# A nanobody against elongation factor 1-beta

The target is elongation factor 1-beta from Thermoprotei.

Target sequence: MARVAVLIRVLPEDAELKPEELKNRIAEKLPQKYQIAQYQAEPIAFGLEALRMVIFMPEETEGGTEELETIIQSVPGVSQLDVLNVTRLQE

Starting nanobody, numbered sequentially along the chain: EVQLVESGGGVVQPGGSLRLSCAASGFTISTDAMYWYRQAAGIERELIATILSDGTAHYVDSVKGRFTISRDNSENTMYLQMNSLRAEDTGLYYCARTDLLELVSKYWGQGTLVTVSS

In silico complex, binder last:
Amino acid sequence: MARVAVLIRVLPEDAELKPEELKNRIAEKLPQKYQIAQYQAEPIAFGLEALRMVIFMPEETEGGTEELETIIQSVPGVSQLDVLNVTRLQE
Amino acid sequence: EVQLVESGGGVVQPGGSLRLSCAASGFTISTDAMYWYRQAAGIERELIATILSDGTAHYVDSVKGRFTISRDNSENTMYLQMNSLRAEDTGLYYCARTDLLELVSKYWGQGTLVTVSS
């Protein structure tokens, strides 16, 4: 089963919303085919932190990352989402 | 500095159980993907189990149903519970951390020896 790793950066609407809480909100809305493999806070400025995530998904997902992006953008507190990289997992 | 220290290996009879530990320092295991590998004499190191930051676990077929990967975030420690051990499970067991955000495998422990002998 071929999978891809998607590197995503998510900015919160509010500096008070920390990456751990934002990750939890995203996890609640993700279908099981999207698995959060790793995440990390990235300091930006003025106490604002972005959430960087590596998400595994099936390579043959219709529309590529479109569904994933739509779901994450719909999560309360998400201001901006950037897909930084998509890499096929070797296996 | 990132360090991984395996422990819990030993000699056990076939059908027995062992629990391996991987104590981590220098990073937080709850946010990372963590791995167990094993190496039998004369064979390449084999990935056997993975745990992702969301708790999802993956296993190779040869250990499914017998081995369970887990972690205790408060102790920053990963475990491998090995049940129904077989002679072919004998080998040196390593834990590993791969920083997927940097897309490289960076750290290994020195390993803990598991011997299954009749």

All structures and binding effects here are computed, not measured, and may be mistaken.

## The loops around the target's Gln38

Q: Would tyrosine in place of the binder's Leu100, in CDR3, help or hurt the interaction?

A: It is predicted to help greatly. Leucine lies against the target's Val54 and Phe56 while its backbone hydrogen-bonds to Gln38. Tyrosine keeps all this and also reaches Leu89, so its ring probably covers more of this hydrophobic patch. The variant becomes the template, the best design so far, on which the next round builds.

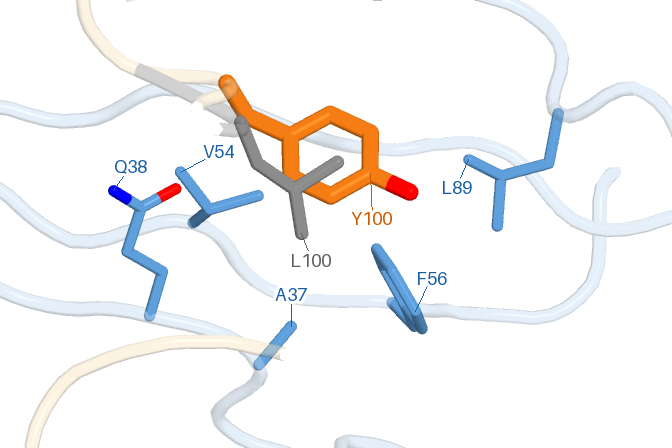
Tyrosine (orange) in place of Leu100 (gray), with target residues including Val54, Phe56 and Leu89 in blue. Throughout, dashed lines are the polar contacts of just the one model drawn; the description keeps to bonds found in a majority of the models.

Q: With aspartate in place of Ser53, in CDR2, does the nanobody bind less well than the template?

A: Yes, far less well, by prediction. Serine hydrogen-bonds to the target's backbone from Ile36 to Gln38 and touches Tyr39. The variant has no reliable bound structure, perhaps because a larger, negative side chain sits badly beside backbone carbonyls.

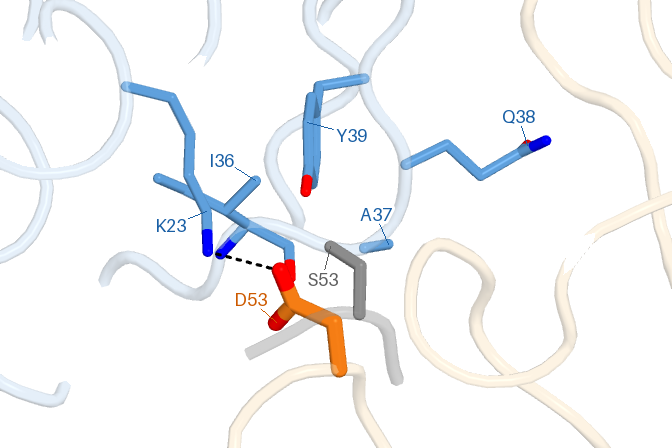
Aspartate in place of Ser53, near the target's Lys23 and Ile36 through Tyr39.

Q: Is binding impaired by asparagine in place of Asp32, in CDR1?

A: Not at all; predicted binding is enhanced. In this template aspartate only rests against the target's Gln38, whereas asparagine also hydrogen-bonds to it. An amide can both donate and accept, which may ease the pairing. Asn32 joins the template.

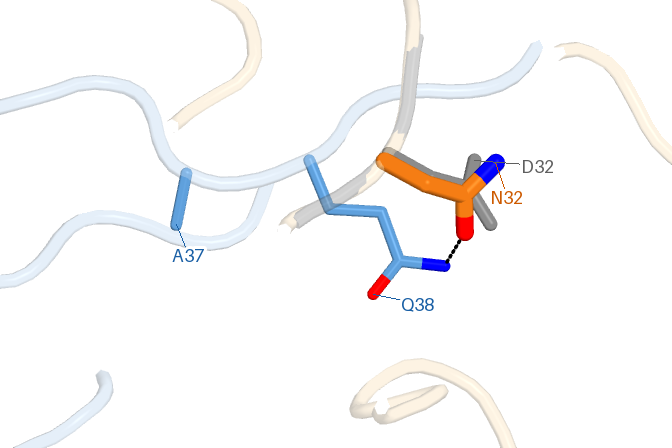
Asparagine in place of Asp32, beside the target's Ala37 and Gln38.

Q: Would phenylalanine in place of Asp99, in CDR3, be a step backward?

A: Yes, modelled binding worsens sharply, and no convincing complex emerges. Aspartate hydrogen-bonds to the target's Gln38, something a bulky phenyl ring is unlikely to make up for.

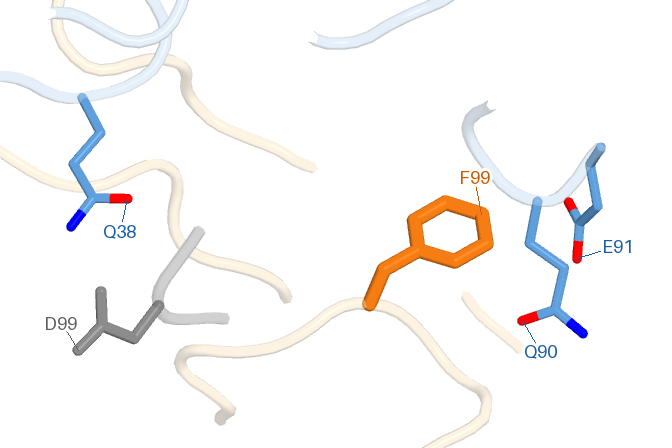
Phenylalanine in place of Asp99, overlaid on the template's pose with the target's Gln38, Gln90 and Glu91.

## CDR3 and CDR1 against the strands

Q: Would glutamine in place of the binder's Leu101 help or hurt?

A: It is expected to hurt badly. This CDR3 leucine nestles among the target's Gln38, Gln40, Arg52 and Val54. Glutamine hydrogen-bonds to Gln40 and touches Leu7 but leaves the others, and the binder's Ser53 loses a backbone bond to Ile36. Despite its polar residues, the site seems to prefer nonpolar packing.

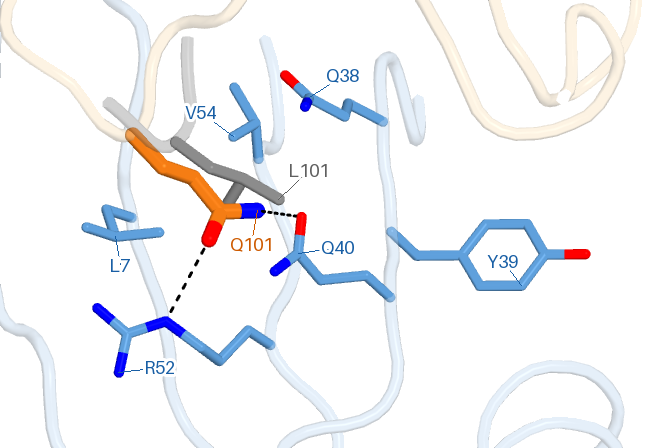
Glutamine in place of Leu101, among the target's Leu7, Gln38, Gln40, Arg52 and Val54.

Q: Does tyrosine in place of Ala33, in CDR1, give a weaker binder than the template?

A: Yes, a much weaker one in the prediction, with no dependable placement. Alanine pairs backbone to backbone with the target's Ala37, an approach that probably leaves no room for a ring.

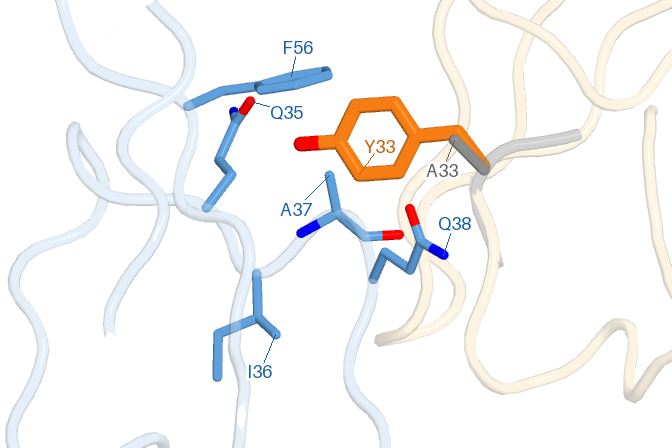
Tyrosine in place of Ala33, overlaid on the template's pose with the target's Gln35, Ala37 and Phe56.

Q: Is binding impaired by combining leucine in place of the binder's Thr31, phenylalanine in place of Asn32 and valine in place of Tyr100?

A: Yes, computed binding is severely impaired. In the template, Thr31 pairs with the backbone of the target's Tyr39, Asn32 bonds to Gln38, and Tyr100 covers the hydrophobic patch. The variant's contacts are too uncertain to read, and no single swap can be blamed.

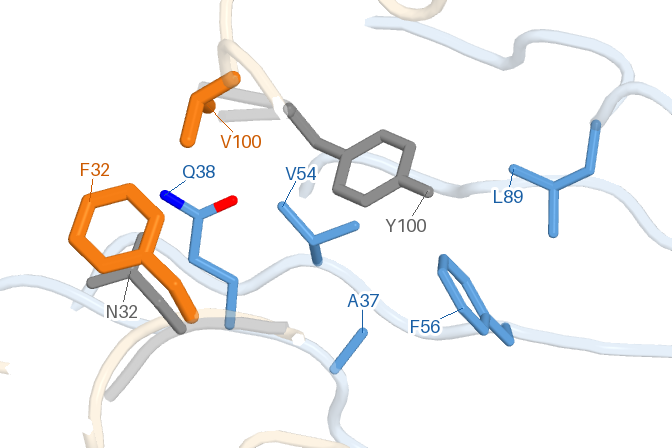
Valine in place of Tyr100 and phenylalanine in place of Asn32, overlaid on the template's pose with the target's Gln38, Val54, Phe56 and Leu89.

Q: Would returning to leucine in place of Tyr100 set this binder back?

A: Yes, predicted binding falls a long way. Leucine retains the target's Gln38, Val54 and Phe56 but loses Leu89, and a new hydrogen bond from the binder's His58 to the target's Arg3 does not compensate. Again, tyrosine's reach appears to matter, and it stays.

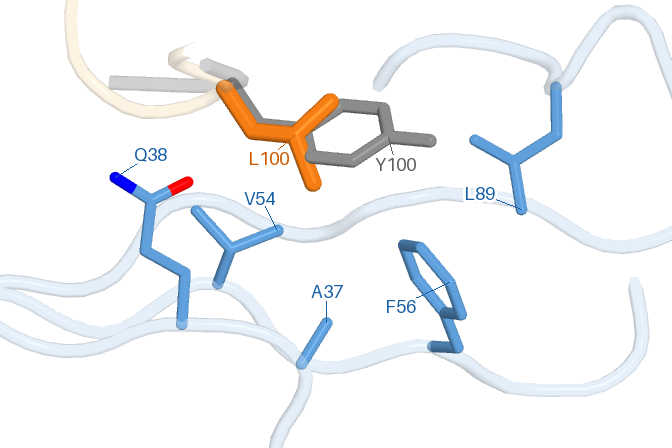
Leucine in place of Tyr100, facing the target's Val54, Phe56 and Leu89.

## Around the target's Phe56 and Val54

Q: Would valine in place of Leu52, in CDR2, help or hurt the interaction?

A: It is predicted to hurt a great deal. Leucine spans the target's Gln35, Ala37 and Phe56, while the shorter valine misses Gln35. The neighboring Ser53 loses its side-chain hydrogen bonds, though contacts appear elsewhere, including the binder's Leu47 with the target's Glu91. The loop may be settling into a poorer fit.

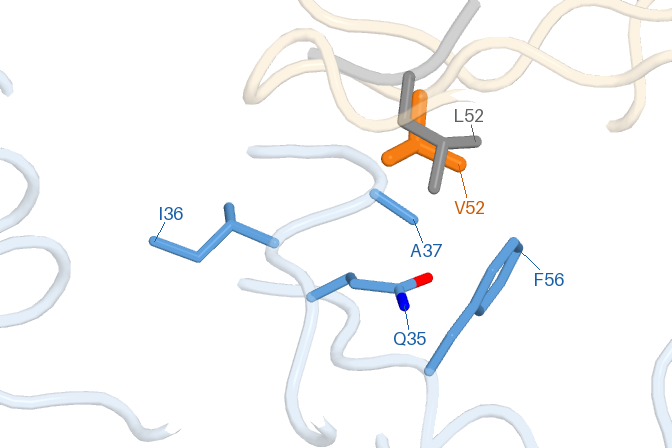
Valine in place of Leu52, beside the target's Gln35, Ala37 and Phe56.

Q: With tyrosine in place of Leu52, does the nanobody bind less well?

A: Yes, it is expected to bind far less well. Leucine's fit against the target's Gln35, Ala37 and Phe56 gives way to an uncertain arrangement. With both smaller and larger residues faring poorly, the space seems suited to leucine's size.

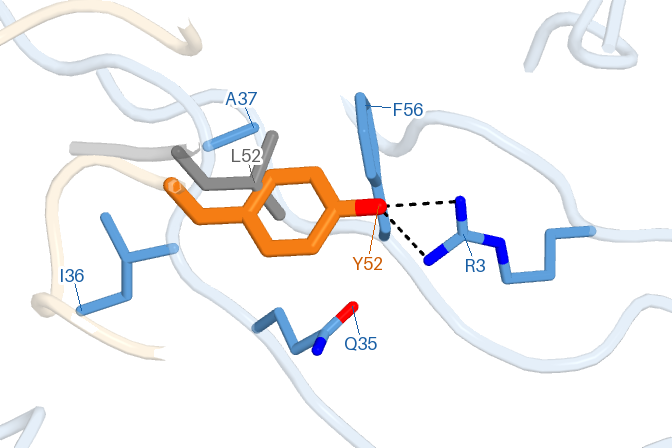
Tyrosine in place of Leu52, near the target's Arg3, Gln35, Ala37 and Phe56.

Q: Is binding impaired by arginine in place of the binder's Leu101?

A: Yes, heavily, according to the prediction, which yields no trustworthy complex. Leucine leans on the target's Arg52 and Val54, so arginine would plausibly bring like charges together and disturb nonpolar packing.

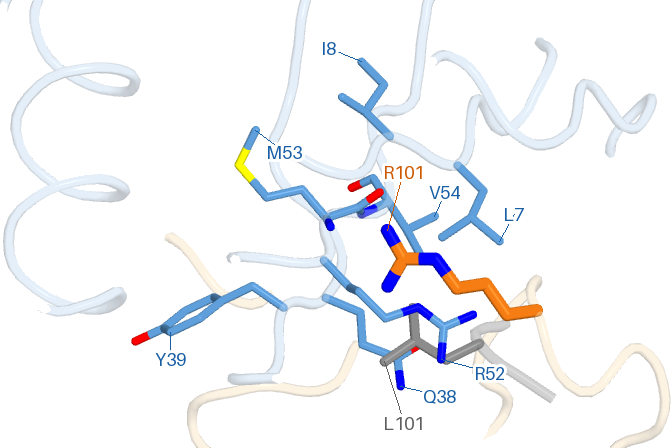
Arginine in place of Leu101, overlaid on the template's pose with the target's Leu7, Gln38, Arg52 and Val54.

Q: Would isoleucine in place of Tyr100 be a step backward for this binder?

A: Yes, a large one in modelled binding. Isoleucine keeps the target's Val54 but trades Phe56 and Leu89 for Tyr39, Gln40 and Arg52. Although it touches Gln38, the hydrogen bonds to that residue from its own backbone and from the binder's Asp99 disappear. Being hydrophobic is apparently not enough here.

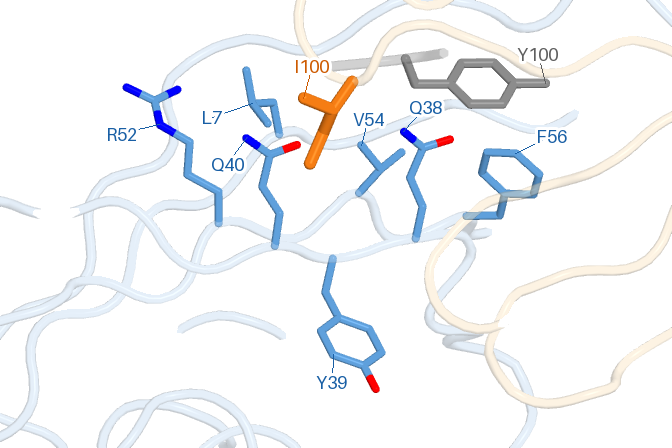
Isoleucine in place of Tyr100, among the target's Gln38, Gln40, Arg52, Val54 and Phe56.

## Along the target's strand from Ile36 to Gln40

Q: Would tryptophan in place of the binder's Ser53 help or hurt?

A: It is computed to hurt severely, leaving the nanobody without a clear position on the target. Serine tucks against the strand at Ile36 through Tyr39, where an indole ring probably cannot fit.

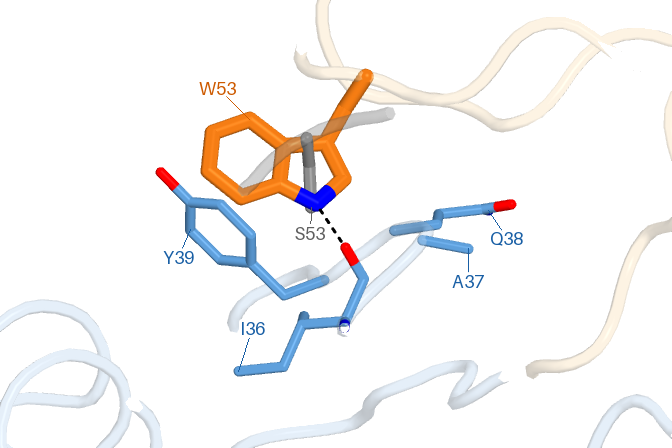
Tryptophan in place of Ser53, beside the target's Ile36 through Tyr39.

Q: Does the nanobody with threonine in place of Asp99 bind less well than the template?

A: Yes, predicted binding is much weaker, and the new contacts cannot be assigned. Threonine is polar, yet fares poorly as phenylalanine does. The hydrogen bond to the target's Gln38 may depend on aspartate's geometry or charge.

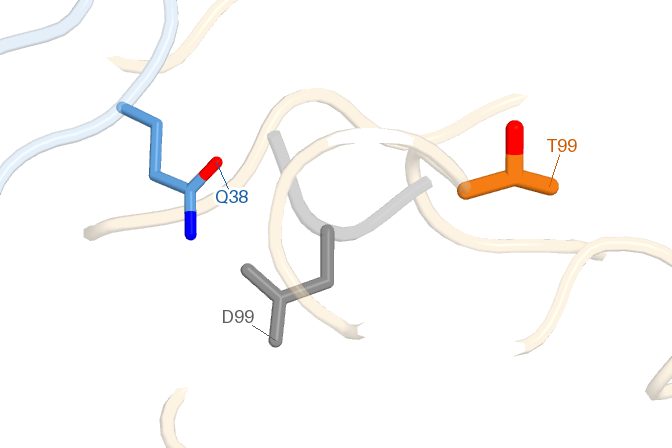
Threonine in place of Asp99, overlaid on the template's pose with the target's Gln38.

Q: Is binding impaired by alanine in place of the binder's Ser53?

A: No, it is predicted to improve. Alanine gives up the hydroxyl's hydrogen bonds but keeps the backbone pairing with the target's Ile36 and Ala37, and rests against Gln38 as well as Tyr39. Smallness seems to matter more than polarity. Ala53 enters the template.

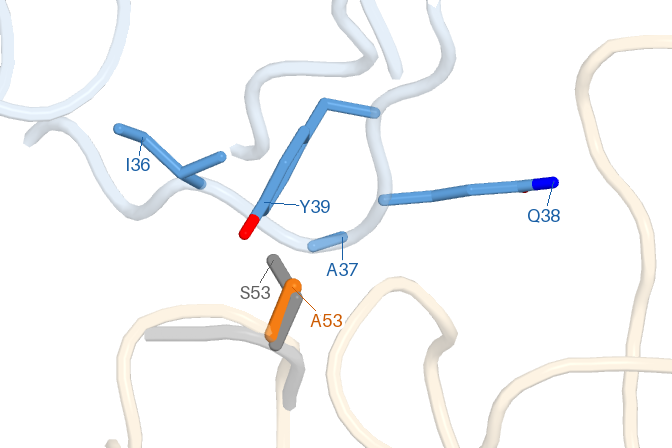
Alanine in place of Ser53, beside the target's Ile36 through Tyr39.

Q: Would aspartate in place of Asn32, isoleucine in place of Thr98 and methionine in place of Leu101 together be a step backward for the binder?

A: No, a predicted step forward. In CDR3, Thr98 only grazes the target's Gln38, whereas isoleucine meets Gln90. Methionine keeps leucine's contacts, including a backbone hydrogen bond to the target's Arg52, and adds Tyr39. Asp32 retains the hydrogen bond to Gln38, so that bond does not require asparagine. Elsewhere, the binder's Tyr100 gains the target's Ala5 and Thr87, and framework Leu47 reaches Glu91. All three swaps are kept, though their separate contributions are unknown.

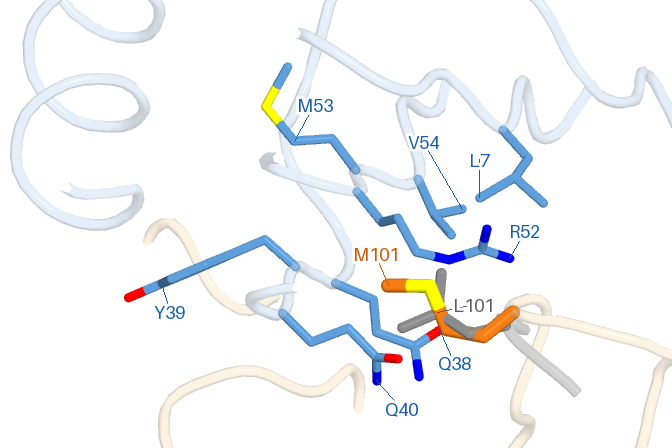
Methionine in place of Leu101, among the target's Gln38, Tyr39, Gln40, Arg52 and Val54.

## The whole interface

That variant is the best overall, with far better predicted binding than the start and a confidently modelled interface. It differs from the start by Ala53, Ile98, Tyr100 and Met101.

Its sequence: EVQLVESGGGVVQPGGSLRLSCAASGFTISTDAMYWYRQAAGIERELIATILADGTAHYVDSVKGRFTISRDNSENTMYLQMNSLRAEDTGLYYCARIDYMELVSKYWGQGTLVTVSS

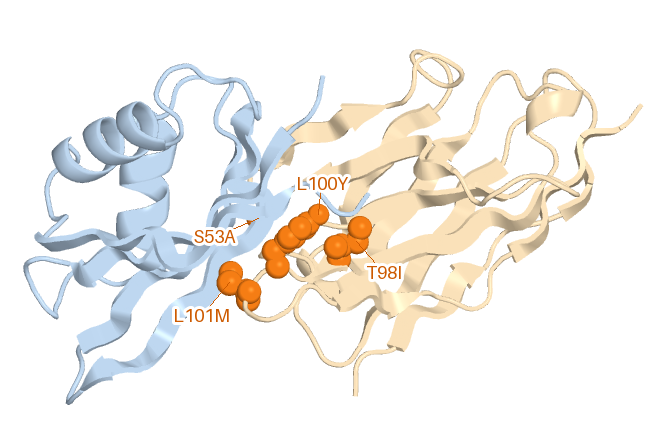
The final complex, with the target pale blue, the binder pale orange and side chains that differ from the start as orange spheres.

The predictions favor a binder whose backbone, at positions 31, 33, 53 and 54, pairs with the target's strand from Ile36 to Tyr39. Small side chains suit 33 and 53, with alanine the best tried at each. For hydrogen bonding to the target's Gln38, they favor aspartate at 99 and asparagine or aspartate at 32, with asparagine ahead when compared alone.

For packing, they favor leucine at 52, tyrosine at 100 across the target's Val54, Phe56 and Leu89, and a nonpolar leucine or methionine at 101. Isoleucine at 98 may extend the interface toward the target's Gln90. They argue against bulk at 33 or 53, negative charge at 53, resizing Leu52, replacing Asp99, smaller aliphatic residues at 100, and polar or charged side chains at 101.